The target is a nucleic acid binding transcriptional terminator from Helicobacter.

Target sequence: MKKEKSVIVRFYSAKSIRMCITCKNRFLQSKLIRFKAGETKLSPYNGIGRSFYICNECLIKPKTVNHIKKYIKHNEDIKEQLKEITQIWQVSKK

Starting nanobody, numbered sequentially along its chain: QVQLQESGGGLVQPGGSLRLSCAASGRTISKHVVSWFRQAPGKEREFVATASWSRGYTFYADSVQGRFTVSRDNAKNTVYLQMNSLKPEDTAVYYCAIYDVGPDGSSKFYWGQGTQVTVSS

The two are predicted to dock like this:
Amino acid sequence: MKKEKSVIVRFYSAKSIRMCITCKNRFLQSKLIRFKAGETKLSPYNGIGRSFYICNECLIKPKTVNHIKKYIKHNEDIKEQLKEITQIWQVSKK
Amino acid sequence: QVQLQESGGGLVQPGGSLRLSCAASGRTISKHVVSWFRQAPGKEREFVATASWSRGYTFYADSVQGRFTVSRDNAKNTVYLQMNSLKPEDTAVYYCAIYDVGPDGSSKFYWGQGTQVTVSS
């Protein structure tokens, strides 16, 4: 019997500037969500390897899924995974 | 119509444990983020912990990380908050909430009535 591993989402507070993969605008890293690149599942960054960033406004844009596909292996759950992570992030900032 | 009922609060000594439950009715939680907030006397309500509808995504406030665990049972339409190593600073009314995001991106919380947790020696 397989048990899915719980993923604790972590958000960084940093002063460096990074680019959103969707809109290409630059933001303070603290205003962006950081994801792990190269995985088959959309995942928050874990401190190892390449990452990418999405700004708050682009999290809800439909086209963002297409941009994410350039950074992770294809999977059918990208929309749902992005929605889950986005809402966790939104709640954490309230 | 959504209704949330928290339970499991009470008086406990420092270092003790409590398990809070949040039972939802009128709407399934299987596709909603459910969160725990708390409000101490004279303070603003603050975020504690949240879980997405998949068990793979959780997030905790720094003050509770490692001591509190959020979980859910979609079959019972219920969310839990396991609180270990309780401190006097954890004393508050604890609220569960469903976070609902509409098709237009608007968001709304549906709040429970709250349950009192008191940590006192």

Every structure and every statement about binding here comes from computational prediction, not from measurement.

The first candidate makes two swaps in the nanobody's CDR2, Tyr57→Arg and Thr58→Ser, and computed binding goes down. Tyr57 rests against the target's Lys41, Glu84 and Ile85 and hydrogen-bonds to the backbone of Leu42. Arginine gives this up and brings its positive charge near Lys41, which probably repels it. Ser58 does not keep threonine's backbone pairing with target Val7 and Val9, and the nanobody shifts on the target. The starting design remains the parent, the best design so far, on which the next candidate is built.

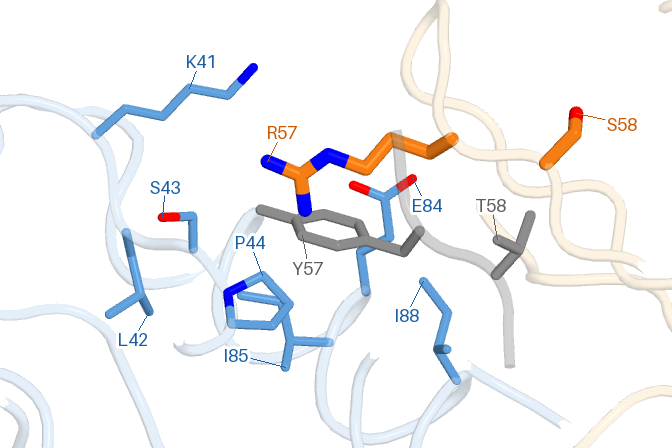
Tyr57→Arg and Thr58→Ser near target Lys41, Leu42, Glu84 and Ile85, with old side chains gray, new ones orange and target residues blue. Dashes in these pictures mark polar contacts in a single prediction; the text follows the consensus of the predictions, so the two can differ.

Val33→Trp in CDR1, together with Thr58→Leu, is predicted to be strongly deleterious. Val33 sits against Gln87 and Ile88 on a target helix, where a large indole ring may not fit. The candidate has no reliable modelled placement, however, so neither swap can be singled out.

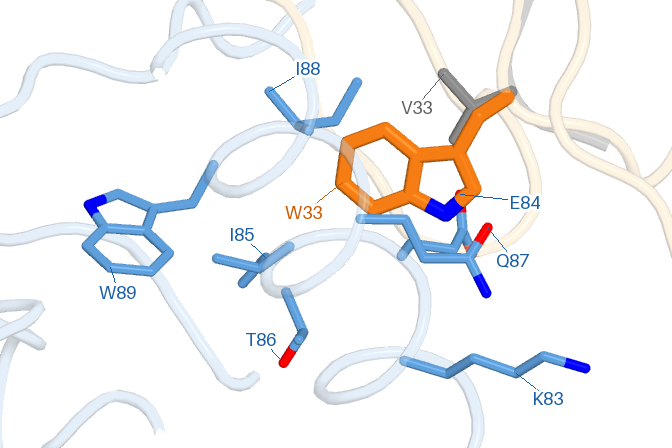
Val33→Trp, laid onto the parent's pose, beside target Glu84, Gln87 and Ile88.

The single CDR2 swap Arg55→Gly is expected to help. Both the old and the new residue only graze target Ser6, and elsewhere the binder's Thr50 picks up contact with target Val91. Glycine may let the loop settle more comfortably, though the contacts at position 55 do not explain the gain. This candidate becomes the parent.

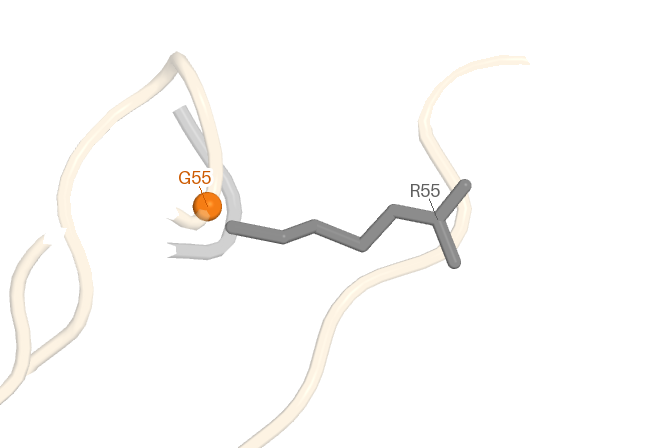
Arg55→Gly, with no target residue close enough to be drawn.

With Val33→Glu and the CDR3 swap Phe109→Tyr, computed binding drops sharply. In the parent, Val33 touches target Gln87 and Ile88, while Phe109 lies against target Val91 and Lys94. No dependable pose emerges for the candidate. Burying a carboxylate beside isoleucine would cost it its surrounding water, a plausible penalty, but the added tyrosine hydroxyl could also contribute.

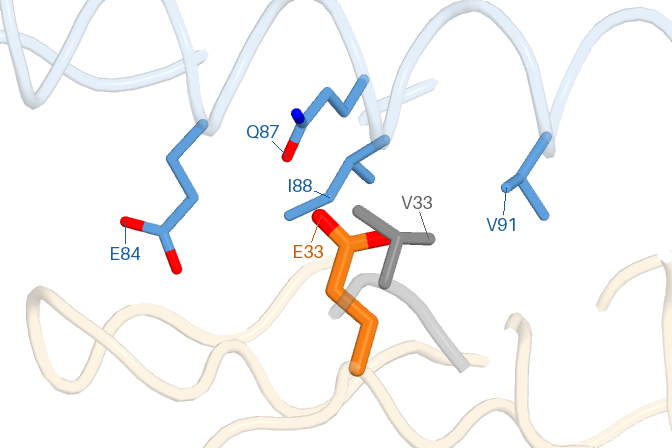
Val33→Glu with target Glu84, Gln87, Ile88 and Val91.

Pairing Trp53→Val with Thr58→Pro in CDR2 gives a candidate far inferior by the score. Trp53 spreads across the target's Glu80, Lys83, Glu84 and Gln87 and hydrogen-bonds to Glu80, a reach valine cannot match. Thr58 pairs with the backbone of target Val7, and proline, which has no backbone NH, could disrupt that. Either loss might explain why the model finds no convincing arrangement.

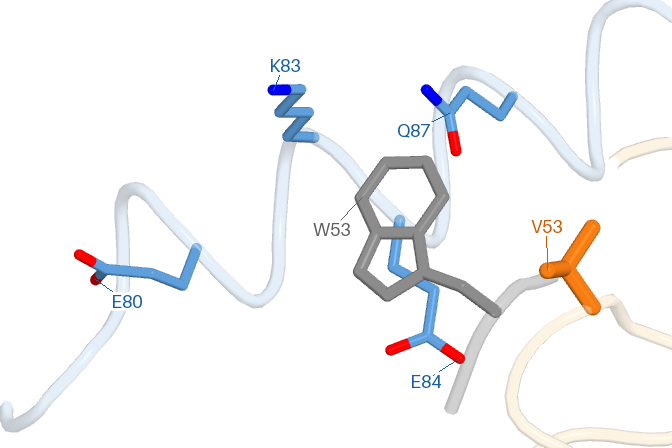
Trp53→Val with target Glu80, Lys83, Glu84 and Gln87.

Computed binding goes up with Ser54→Lys and Phe59→Met, both in CDR2. Lys54 gives up serine's side-chain hydrogen bond to target Glu84, keeps the backbone one, and reaches target Asp77 to form a salt bridge. Flexible Met59 leaves phenylalanine's contact with target Val9 and settles against Ile88, Trp89 and Ser92. The binder's Gly55 also gains backbone hydrogen bonds to target Lys41 and Glu84. Charge pairing and hydrophobic fit may both matter, and both swaps are carried forward.

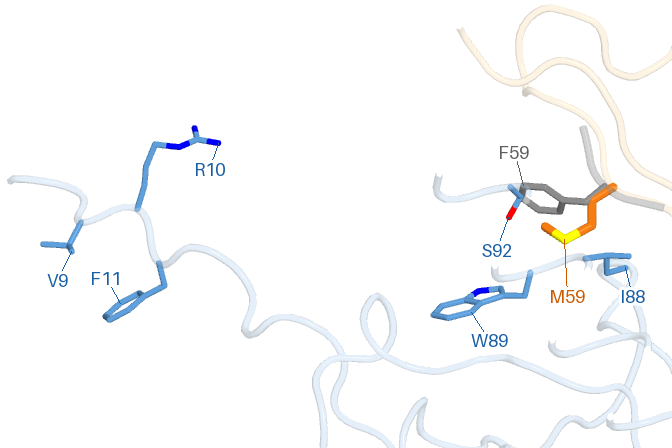
Phe59→Met among target Val9, Phe11, Ile88, Trp89 and Ser92.

The next candidate combines Ser35→Thr in CDR1, Tyr57→Arg and Ser107→Asn in CDR3, and is expected to hurt badly. It cannot be placed on the target with confidence. In the parent, Ser35 and Ser107 only brush target Val91 and Lys94, respectively, whereas Tyr57 contacts target Lys41, Pro44, Gln81, Glu84 and Ile85 and bonds to the Leu42 backbone. Position 57 has the most to lose, making arginine the likeliest cause.

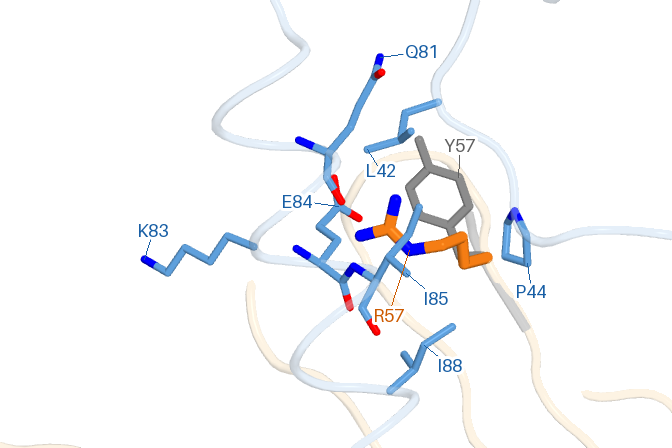
Tyr57→Arg, superimposed on the parent's pose, near target Leu42, Pro44, Gln81, Glu84 and Ile85.

Trp53→Asn, made alone, is predicted to be deleterious. Tryptophan's hydrogen bond to target Glu80 and its broad contact with Lys83, Glu84 and Gln87 dwindle to a faint touch on the last two. The binder's Tyr99 also loses contact with target Gln90. Asparagine can hydrogen-bond, but like valine it seems too small to cover this face of the helix.

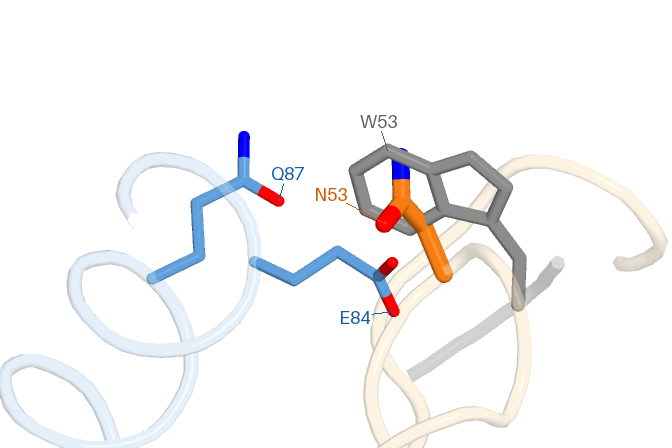
Trp53→Asn beside target Glu84 and Gln87, with the parent laid onto the new pose.

Introducing Ser52→Tyr in CDR2 along with Ser107→Gly sends computed binding steeply down. Ser52 is tucked against target Glu84 and hydrogen-bonds to it, while Ser107 hardly reaches the target. The candidate has no trustworthy pose, and a reasonable guess is that an aromatic ring at 52 crowds the helix.

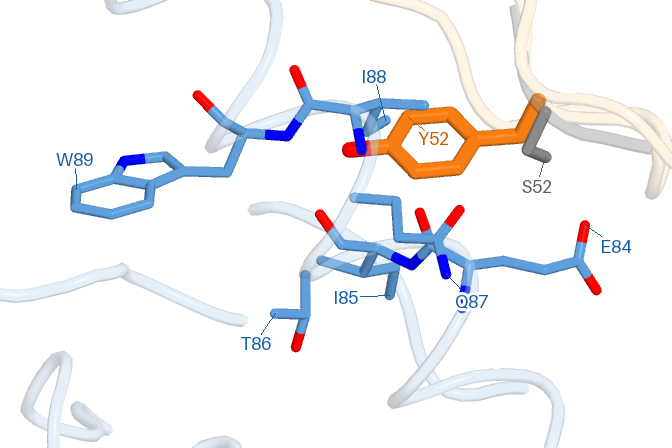
Ser52→Tyr, overlaid on the parent's pose, with target Glu84, Ile85, Gln87 and Ile88.

Val33→Ile with Gly55→Arg is superior by the score. Ile33 keeps valine's contacts with target Gln87 and Ile88. Arg55, which scarcely met the target in the starting design, now forms salt bridges with target Asp77 and Glu84 and lies along Glu80 and Gln81. These appear to outweigh losses elsewhere, including the binder Trp53's hydrogen bond to Glu80 and framework contacts with target Val91. A residue's value can evidently depend on its neighbours: the earlier swaps may have turned this loop toward the acidic patch. Both swaps pass into the new parent.

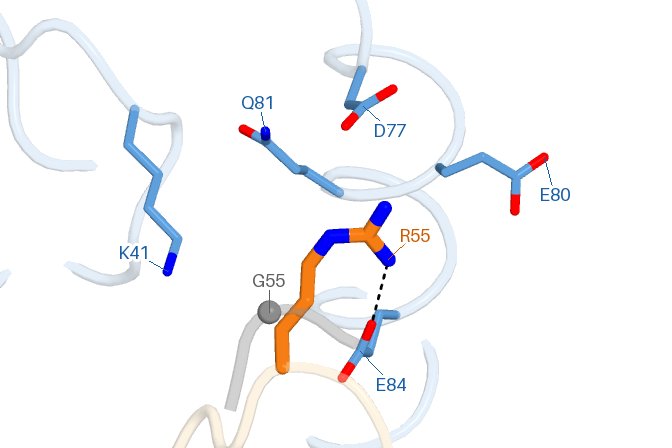
Gly55→Arg with target Lys41, Asp77, Glu80, Gln81 and Glu84.

A large predicted loss follows from Ser52→Pro plus Tyr57→Arg. Proline cannot supply serine's hydroxyl to target Glu84, and it constrains the loop's backbone. Arginine again displaces a tyrosine that spans the target's Lys41–Pro44 loop and the helix beside it. With no credible pose to inspect, the two effects cannot be separated.

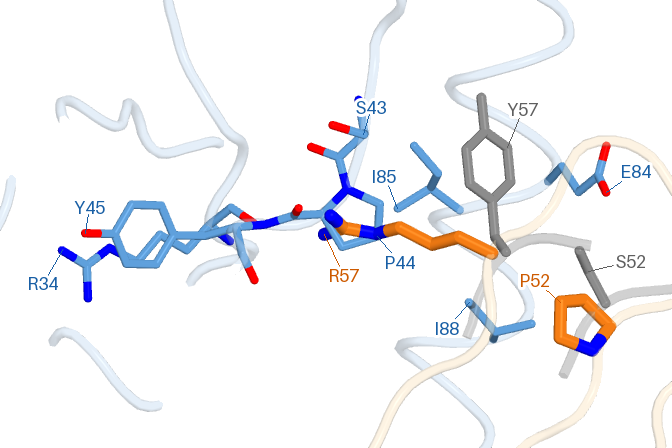
Tyr57→Arg and Ser52→Pro, laid onto the parent's pose, near target Ser43, Pro44, Glu84, Ile85 and Ile88.

The trio Ile33→Leu, Ser52→Asn and Lys54→Pro is far inferior by the score. Leu33 keeps target Ile88 but loses Gln87, and Asn52 still hydrogen-bonds to target Glu84. Pro54 lacks the backbone NH that lysine can offer Glu84, and it makes no lasting target contact. The pose shifts, and the binder's Arg55 comes off target Glu80. Disruption of the CDR2 backbone is a likely cause, though it is not tested alone.

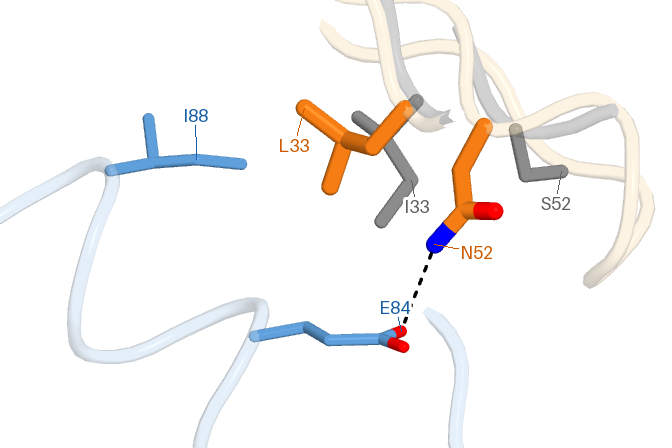
Ile33→Leu and Ser52→Asn beside target Glu84 and Ile88, with the parent laid onto the new pose.

Ile33→Glu, Ser35→Tyr and Lys54→Arg together are predicted to be highly deleterious, and the placement of the nanobody becomes uncertain. Arginine should preserve lysine's charge and its backbone bond to target Glu84. The other swaps look more disruptive: one puts an acid against target Ile88, and the other a bulky ring where a small serine just reaches target Val91.

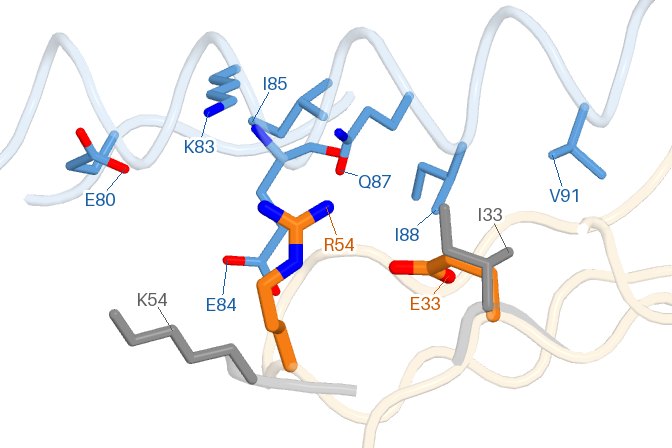
Lys54→Arg and Ile33→Glu, superimposed on the parent's pose, with target Glu80, Glu84, Gln87 and Ile88.

When Ile33→Asp accompanies Phe109→Tyr, computed binding falls a long way, again without a reliable pose. Every candidate with an acid at 33 has fared this way, which fits a need for a nonpolar side chain against target Ile88. Tyr109 has appeared only alongside such an acid, so its own effect near target Val91 and Lys94 is unknown.

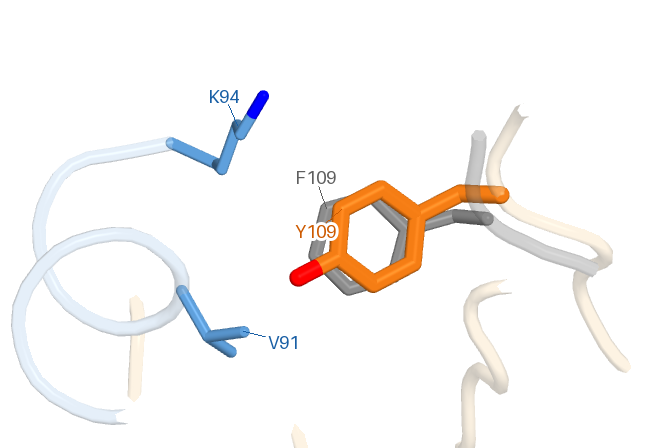
Phe109→Tyr, overlaid on the parent's pose, beside target Val91 and Lys94.

On its own, Tyr57→His is expected to hurt severely. Histidine retains contact with target Pro44 and Ile85 and finds a hydrogen bond to Ser6. It loses tyrosine's bond to the Leu42 backbone, along with its contacts with Lys41, Ser43, Gln81 and Glu84. An aromatic ring is apparently not enough here; a polar group able to reach the target loop's backbone may matter more.

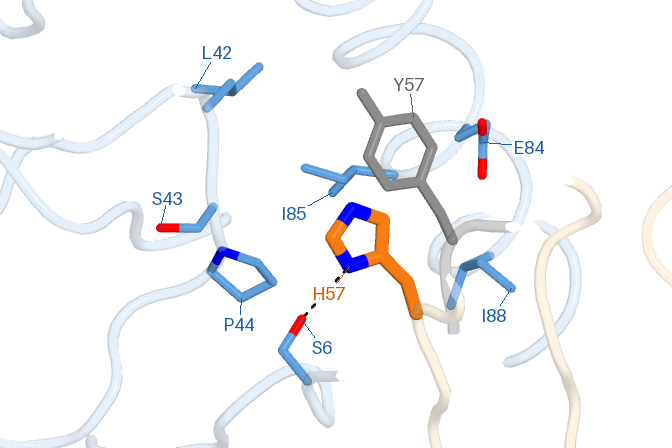
Tyr57→His with target Ser6, Leu42, Pro44, Glu84 and Ile85.

Computed binding declines with Met59→Arg and Ser107→Asp. Arg59 touches target Trp89 and hydrogen-bonds to Ser92, but gives up methionine's contacts with Pro44 and Ile88. Neither residue at 107 engages the target consistently. The likely reading is that the new hydrogen bond does not repay the lost hydrophobic packing.

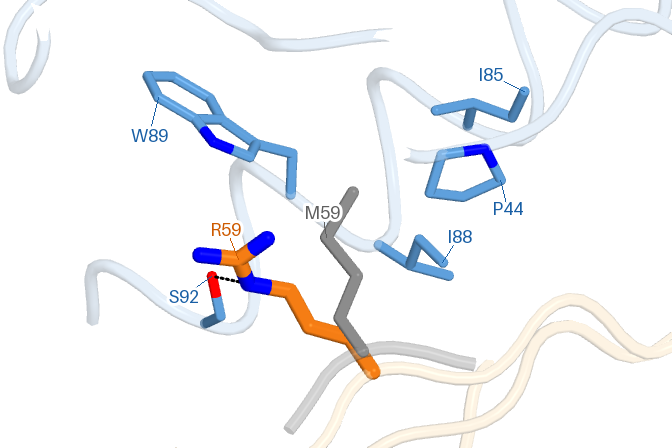
Met59→Arg among target Pro44, Ile88, Trp89 and Ser92.

Combining Ser52→Gly, Tyr57→Gln and the CDR3 swap Tyr99→Thr is predicted to be beneficial. Gln57 touches less of the target loop than tyrosine, but preserves the hydrogen bond to the Leu42 backbone, stays against Glu84 and Ile85, and adds hydrogen bonds to Gln81 and, through backbone, Glu84. Gly52 gives up serine's bond to target Glu84, while Thr99 maintains contact with target Val91. The binder's Ile33 now reaches Val91 too, and its Arg55 loses the Glu84 salt bridge but lies closer against Asp77. Smaller side chains may allow a snugger fit, though no swap can take sole credit. All three are kept.

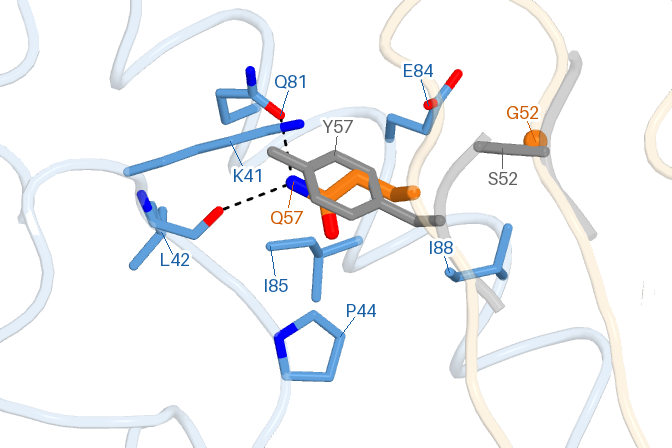
Tyr57→Gln and Ser52→Gly with target Lys41, Leu42, Gln81, Glu84, Ile85 and Ile88.

This candidate is the best overall, far superior to the start by the score and with a confidently predicted interface. It carries Val33→Ile, Ser52→Gly, Ser54→Lys, Tyr57→Gln, Phe59→Met and Tyr99→Thr.

Final sequence: QVQLQESGGGLVQPGGSLRLSCAASGRTISKHIVSWFRQAPGKEREFVATAGWKRGQTMYADSVQGRFTVSRDNAKNTVYLQMNSLKPEDTAVYYCAITDVGPDGSSKFYWGQGTQVTVSS

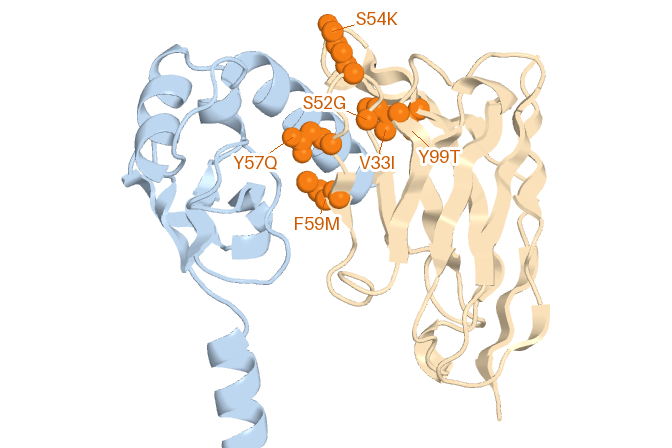
The final complex, with the target pale blue, the binder pale orange and side chains that differ from the start as orange spheres.

The predictions favor a binder that follows the target helix from Glu80 to Ser92, matching its acidic end with positive charge and its hydrophobic stretch with nonpolar side chains. At the acidic end, binder Lys54 pairs with target Glu80 and binder Arg55 with target Asp77, while backbone hydrogen bonds from binder positions 53 to 57 converge on target Glu84. Binder position 57 favors a neutral side chain that can hydrogen-bond to the target's Leu42 backbone, as glutamine and tyrosine do. Position 52 seems best kept small, and tryptophan is preferred to the smaller residues tried at 53.

Around target Ile88, Trp89 and Val91, the models favor isoleucine or valine at binder position 33 and methionine at 59, supported by Thr50, Thr99 and Phe109. The binder's framework residues Phe37 and Phe47 meet target Lys94 and Ser92.

The clearest things to avoid are histidine at binder position 57 and asparagine at 53, each predicted to hurt on its own. Evidence from combined swaps also argues against acids or tryptophan at 33, bulk at 52, arginine at 57 or 59, and proline within CDR2, whose backbone makes so much of the modelled contact.